# Fitting a minibinder to a bacterial ABM domain

The binder covers a surface where the helices, strands and loops of a bacterial ABM domain-containing protein meet. This patch combines hydrophobic side chains, exposed backbone and several charged residues.

Target sequence: MAIAVLLEVQVKPEDVDAMKAFFKEILPDTRAYEGCLGIDVYGNMDDGANLVLYERWESRPHYEKYLAWRQETGVVEKLGSMLAGPPSIRYFDPVDA

Starting minibinder, 84 residues: GLSEKEKLEKAKKELKELENTLEESAKAFENGEISKTKMLFIISYLSAQAKQIFEYVPKKDLKKLEEEMKAKLKKKREEVKAAQ

Co-folded model of the target and the binder:
Amino acid sequence: MAIAVLLEVQVKPEDVDAMKAFFKEILPDTRAYEGCLGIDVYGNMDDGANLVLYERWESRPHYEKYLAWRQETGVVEKLGSMLAGPPSIRYFDPVDA
Amino acid sequence: GLSEKEKLEKAKKELKELENTLEESAKAFENGEISKTKMLFIISYLSAQAKQIFEYVPKKDLKKLEEEMKAKLKKKREEVKAAQ
Repeated sequence: MAIAVLLEVQVKPEDVDAMKAFFKEILPDTRAYEGCLGIDVYGNMDDGANLVLYERWESRPHYEKYLAWRQETGVVEKLGSMLAGPPSIRYFDPVDA
Repeated sequence: GLSEKEKLEKAKKELKELENTLEESAKAFENGEISKTKMLFIISYLSAQAKQIFEYVPKKDLKKLEEEMKAKLKKKREEVKAAQ
């Protein structure tokens, strides 16, 4: 069953433009990764350093395998260098509504 | 600006804050409150932050602080990877 993953980050104010450029660089490969159904990036209208990635994946194991690859290739650490605090990752099943 | 002593004290304080985050996150992981994937992400974030701190540690103090922090992060990453 397809799932949603919400990745929320608080970016260091001086790194916001760099983070957006980094997402533009890396997300095409994410969208092509096995099990990715799509990713959209949103900026908080009241806090421009707060970004949320709304990701849809075929399953939680698909996402976790993808993220392990990003960790092994150093991408997660690069992203972490631009953050003002720990990231938030939350997993959601669809709800019939 | 900052003397070498002041830079060292600032770095120790910031590294302690990272250690506290690591400890709090590890407890949450052990309690099942956060996933293995989230815990590994947090460890990568902490590693990146530590590297930025090491950029302004006086060279004479750098080796010990770097080795200690890297060893803690490496050990925790291995433990989390091996966990169910």

The binder lays its second helix across the patch, from its Thr37, against target Glu64 and Leu67, to its Gln52, beside target Lys12 and Ser81. Every structure and binding effect here is computed, not measured. Each candidate is made from, and compared with, the best design so far, called the reference.

## 1. Gln49→Glu

What happens when binder Gln49 becomes an acid?

Prediction: Gln49→Glu is expected to reduce affinity sharply. Glutamine hydrogen-bonds to the backbone of target Gly80 and Leu83, whereas the mutant cannot be placed reliably. Glutamate has a similar shape but lacks the amide's hydrogen-bond donor, which probably matters here.

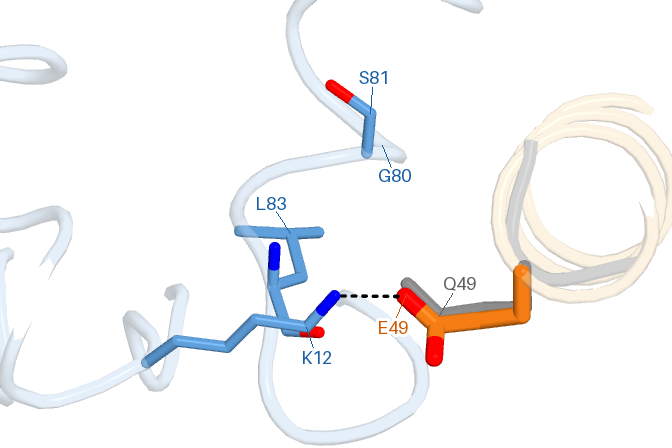
Gln49→Glu near target Lys12, Gly80, Ser81 and Leu83, with the old side chain gray, the new one orange and target residues blue. In every panel, a dashed line is a polar contact in that particular model; the text counts only contacts that most of the models share.

## 2. Gln52→Tyr

How does an aromatic ring fare at binder position 52?

Prediction: Gln52→Tyr scores far below the reference. Glutamine hydrogen-bonds to target Lys12 and the backbone of Ser81, and rests against that serine. With tyrosine, no dependable binding arrangement emerges; perhaps the rigid ring cannot reproduce this bridge.

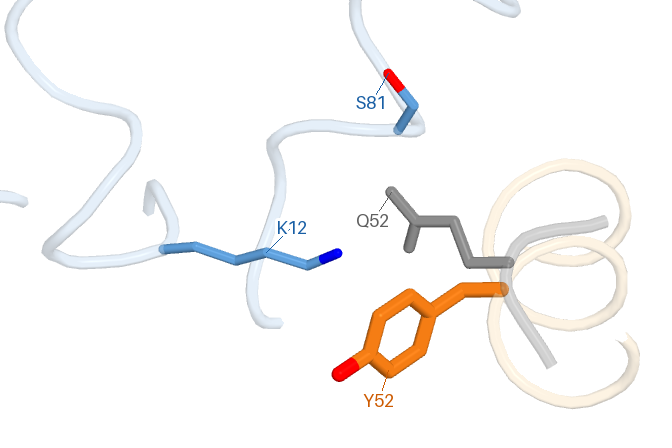
Gln52→Tyr beside target Lys12 and Ser81.

## 3. Phe41→His + Lys81→Asn

What follows from changing the binder's second and third helices together?

Prediction: Phe41→His + Lys81→Asn is computed to be strongly unfavorable. Histidine keeps phenylalanine's contacts with target Leu67, Val76, Pro87 and Ile89 but loses Leu7 and Leu79. Binder residue 81 gives up a marginal contact with target Glu72, and binder Thr37 leaves target Glu64. A polar ring may suit these hydrophobic surroundings poorly, though neither mutation is tested alone.

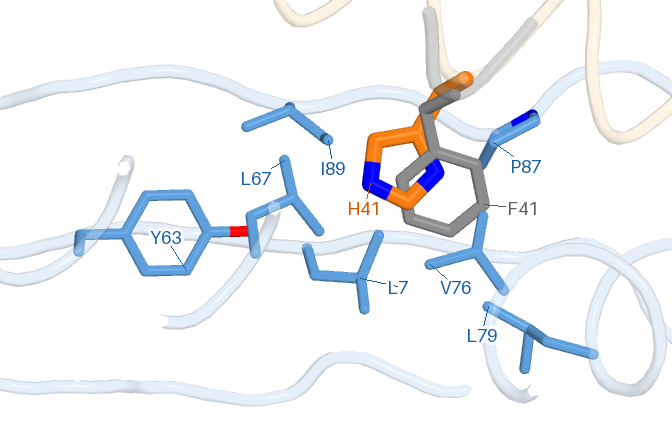
Phe41→His among target Leu7, Tyr63, Leu67, Val76, Leu79, Pro87 and Ile89.

## 4. Tyr45→Gln + Ser47→His

Suppose the binder loses a ring at 45 and gains one at 47?

Prediction: With Tyr45→Gln + Ser47→His, the candidate is far less likely to bind, by the model. Tyrosine lies over target Gly80, Leu83, Gly85, Pro86 and Pro87, while serine hydrogen-bonds to target Glu77. The mutant's placement is uncertain. Aromatic rings fit well against glycine and proline, so losing one may contribute.

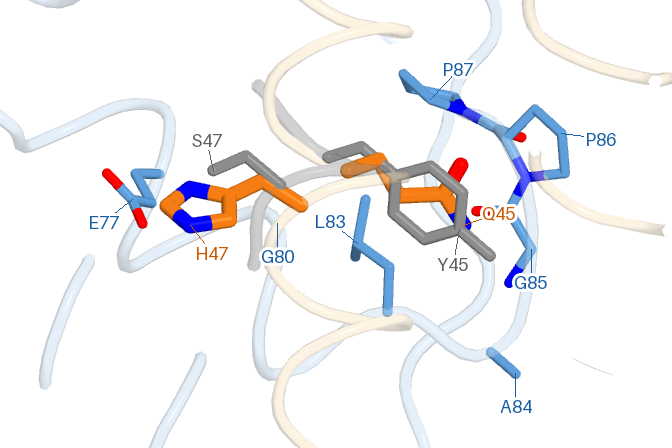
Tyr45→Gln + Ser47→His with target Glu77, Gly80 and Leu83 through Pro87.

## 5. Gln49→Glu + Gln52→Met

What if both of these binder glutamines change at once?

Prediction: Gln49→Glu + Gln52→Met is predicted to diminish binding greatly. The original amides bond to target Lys12 and the backbone of Gly80, Ser81 and Leu83; without them, the model finds no convincing complex. Glu49 alone already carries a large penalty, so methionine's share is unknown.

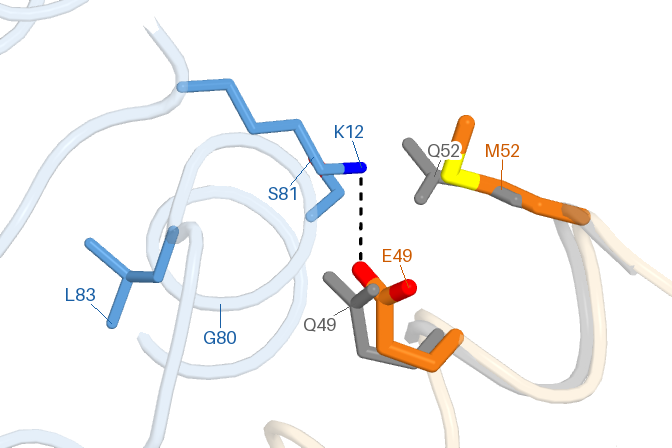
Gln49→Glu + Gln52→Met near target Lys12, Gly80, Ser81 and Leu83.

## 6. Ser44→Tyr

What does extra bulk do at binder position 44?

Prediction: Ser44→Tyr scores below the reference. Serine touches target Val76, and tyrosine reaches Gln71 and Glu77 as well. However, binder Ser47 loses its hydrogen bond to that glutamate, suggesting that the added packing disturbs a useful neighbor.

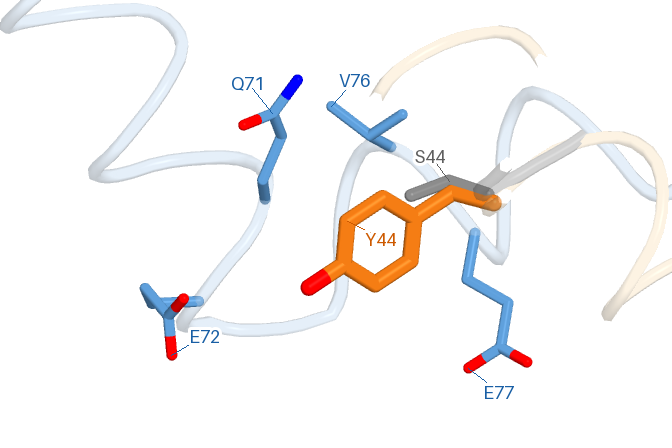
Ser44→Tyr with target Gln71, Glu72, Val76 and Glu77.

## 7. Gln52→Asp

How does a negative charge fare opposite target Lys12?

Prediction: Gln52→Asp is expected to reduce affinity. Aspartate forms a salt bridge with the lysine but drops glutamine's contacts with target Ser81, and binder Ser47 loses its bond to target Glu77. The charge pair apparently cannot repay those losses.

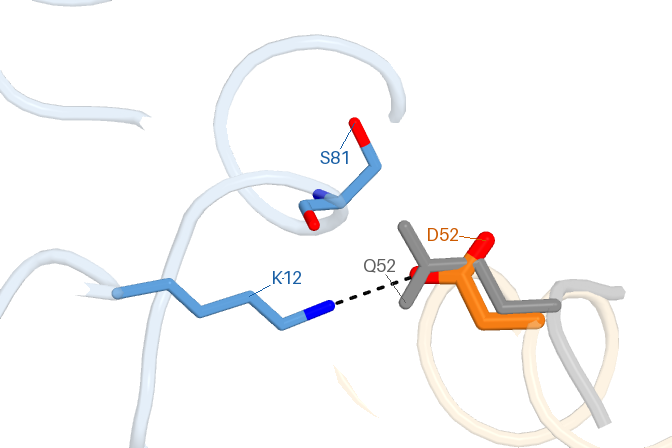
Gln52→Asp beside target Lys12 and Ser81.

## 8. Leu40→Gln

What comes of making binder position 40 polar?

Prediction: Leu40→Gln is computed to be unfavorable. Both side chains only graze target Gln71, so the contacts do not explain the result.

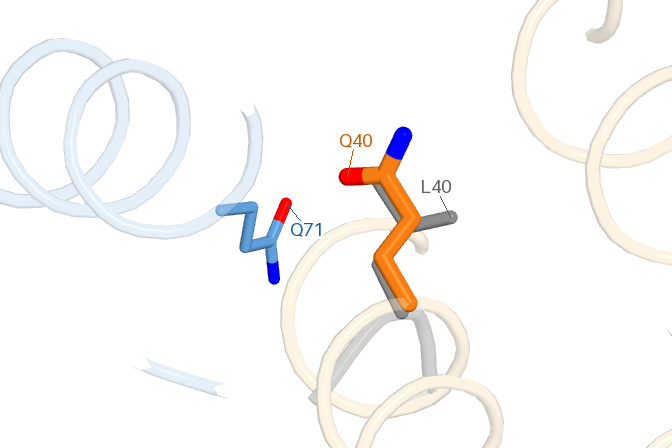
Leu40→Gln near target Gln71.

## 9. Lys38→Glu

What does reversing the charge at binder position 38 do?

Prediction: Lys38→Glu is predicted to boost binding, and this candidate replaces the starting design as the reference. Lysine only brushes target Pro87, Ser88 and Ile89, whereas glutamate settles against Ile89. With no salt bridge appearing, a closer fit to this strand is a plausible reason.

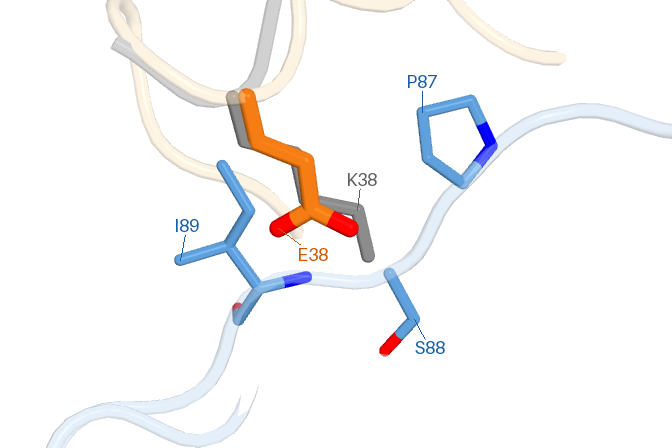
Lys38→Glu alongside target Pro87, Ser88 and Ile89.

## 10. Ser35→Trp + Gln49→Tyr

How does the binder fare with two more aromatic residues?

Prediction: Ser35→Trp + Gln49→Tyr scores far below the reference. In a binder loop, serine scarcely reaches target Arg60 and Tyr91, while tryptophan leans on Arg60 and Glu64. Tyrosine loses glutamine's backbone bonds and finds no lasting partner. Binder Ser47 and Ala48 also let go of target Glu77, and Ala48 of target Gly80. These losses seem to outweigh the new packing, though the mutations' effects cannot be separated.

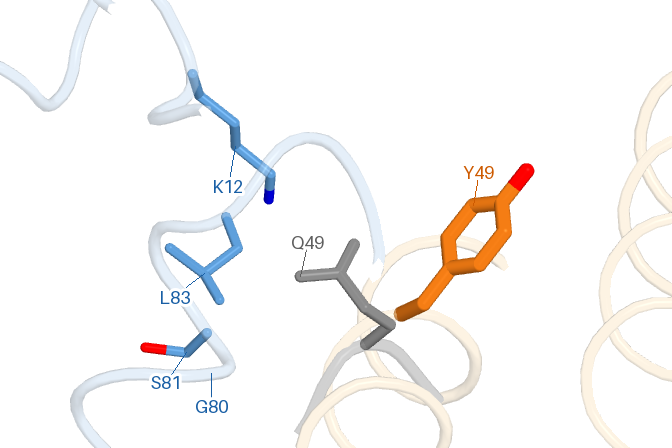
Gln49→Tyr near target Lys12, Gly80, Ser81 and Leu83.

## 11. Thr37→Asp + Glu38→Gln

What if the binder's negative charge moves from 38 to 37?

Prediction: Thr37→Asp + Glu38→Gln is expected to enhance affinity, and both mutations enter the reference. Aspartate keeps threonine's packing against target Glu64 and Leu67 and adds a hydrogen bond to Tyr91. Glutamine trades packing on target Ile89 for Ser88 and bonds to the backbone of Pro87 and Ile89. Together, the new bonds may outweigh repulsion between the aspartate and target Glu64.

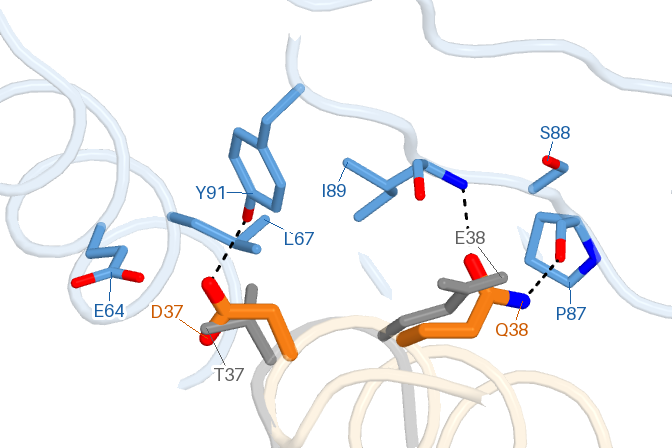
Thr37→Asp + Glu38→Gln with target Glu64, Leu67, Pro87, Ser88, Ile89 and Tyr91.

## 12. Ala48→Asn

How does an amide compare with a methyl group at binder position 48?

Prediction: Ala48→Asn makes the candidate much less likely to bind, by the model. Asparagine retains alanine's contacts with target Glu77, Gly80 and Ser81, adding a bond to the Glu77 backbone. Elsewhere, binder Phe41 leaves target Leu79, binder Ser44 loses a hydrogen bond to target Gln71, and binder Tyr45 exchanges target Gly80 for Ala84. The larger residue may shift a closely seated helix.

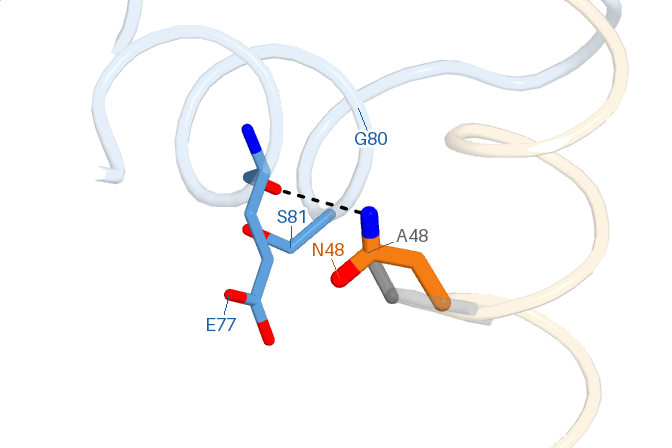
Ala48→Asn with target Glu77, Gly80 and Ser81.

## 13. Thr21→Ile

What does a more hydrophobic residue do in the binder's first helix?

Prediction: Thr21→Ile scores about level with the reference and is not kept. Either residue makes only glancing contact with target Pro86, consistent with a peripheral role.

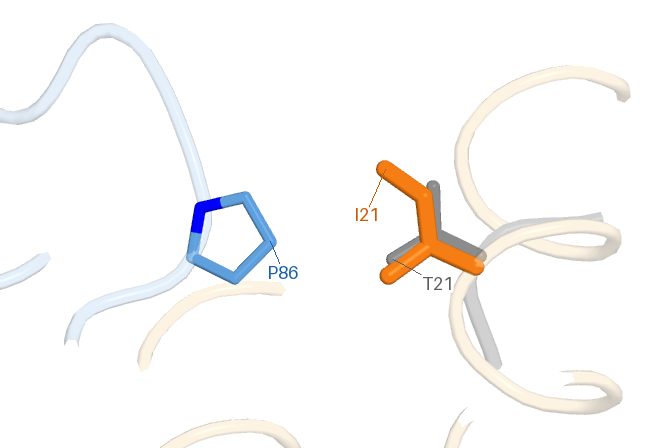
Thr21→Ile near target Pro86.

## 14. Asp37→Val + Leu40→Tyr

Suppose the binder sheds its charge at 37 and gains a ring at 40?

Prediction: Asp37→Val + Leu40→Tyr is predicted to diminish binding substantially. Valine still touches target Glu64 and Leu67, avoiding the like-charge pairing but losing the Tyr91 bond. Tyrosine meets target Gln71 more fully than leucine does. Binder Gln38 and Ile42 gain packing on target Ile89 and Pro86, respectively, while binder Phe41 and Gln52 lose it on target Leu79 and Ser81. The missing hydrogen bond may contribute, but neither mutation is isolated.

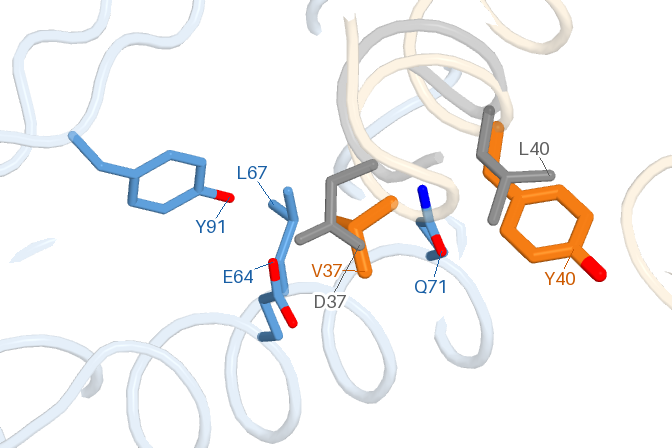
Asp37→Val + Leu40→Tyr with target Glu64, Leu67, Gln71 and Tyr91.

## 15. Phe41→Leu

How does a smaller hydrophobic residue fare at binder position 41?

Prediction: Phe41→Leu is computed to be favorable and joins the reference. Leucine keeps target Val76, Pro87 and Ile89 while giving up Leu7, Leu67 and Leu79. Binder Asp37 gains packing on target Tyr91, binder Gln38 shifts its packing from target Ser88 to Ile89, and binder Lys81 forms a salt bridge with target Glu72. A compact side chain that, unlike histidine, stays nonpolar may let the rest of the interface settle.

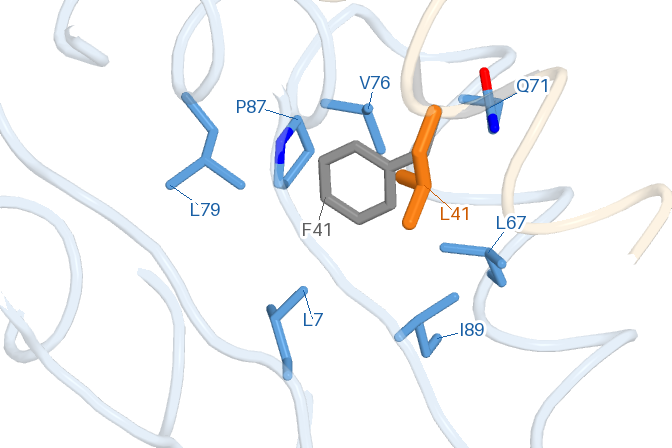
Phe41→Leu among target Leu7, Leu67, Gln71, Val76, Leu79, Pro87 and Ile89.

## 16. Asp37→Thr + Gln38→Ser

What happens with hydroxyl groups at binder positions 37 and 38?

Prediction: Asp37→Thr + Gln38→Ser is expected to reduce affinity greatly. Threonine hydrogen-bonds to target Glu64 and touches Leu67 but loses Tyr91. Serine keeps only the backbone bond to target Ile89. Binder Ile42 gains contact with target Pro86, while the links from binder Ser44 to target Gln71 and binder Lys81 to target Glu72 disappear. The pair probably anchors the helix less well along the target strand.

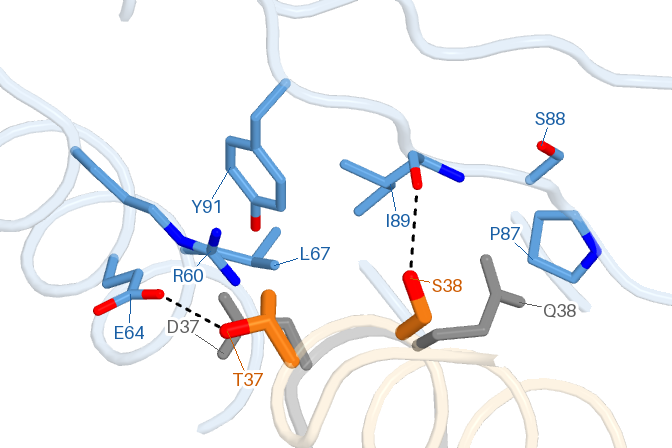
Asp37→Thr + Gln38→Ser with target Arg60, Glu64, Leu67, Pro87 through Ile89, and Tyr91.

## What does this target want from a binder?

Candidate 15 is the overall best and scores far above the start, with a confidently predicted interface. Its net mutations are Thr37→Asp + Lys38→Gln + Phe41→Leu.

Final sequence: GLSEKEKLEKAKKELKELENTLEESAKAFENGEISKDQMLLIISYLSAQAKQIFEYVPKKDLKKLEEEMKAKLKKKREEVKAAQ

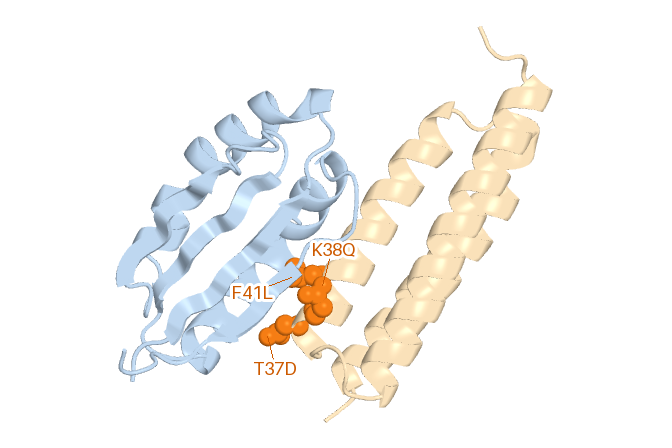
The final complex, with the target pale blue, the binder pale orange and side chains that differ from the start as orange spheres.

The predictions favor a helix with close packing in the middle and hydrogen bonds at both ends. At one end, binder Asp37 reaches target Tyr91, and binder Gln38 reaches the target backbone at Pro87 and Ile89. In the middle, the favored binder has a medium-sized nonpolar residue at 41, tyrosine at 45 over the target's glycine- and proline-containing loop, and small residues at 44 and 48. At the other end, its glutamines at 49 and 52 engage exposed target backbone and Lys12. Binder Ser47 and Lys51 pair with target Glu77, and binder Lys81 with target Glu72, although none is tested alone.

The predictions argue against replacing those two glutamines, adding bulk at 44 or 48, or exchanging Leu40 for glutamine, and, less certainly, against a polar ring at 41. They tend to favor a new contact when the surrounding hydrogen bonds survive.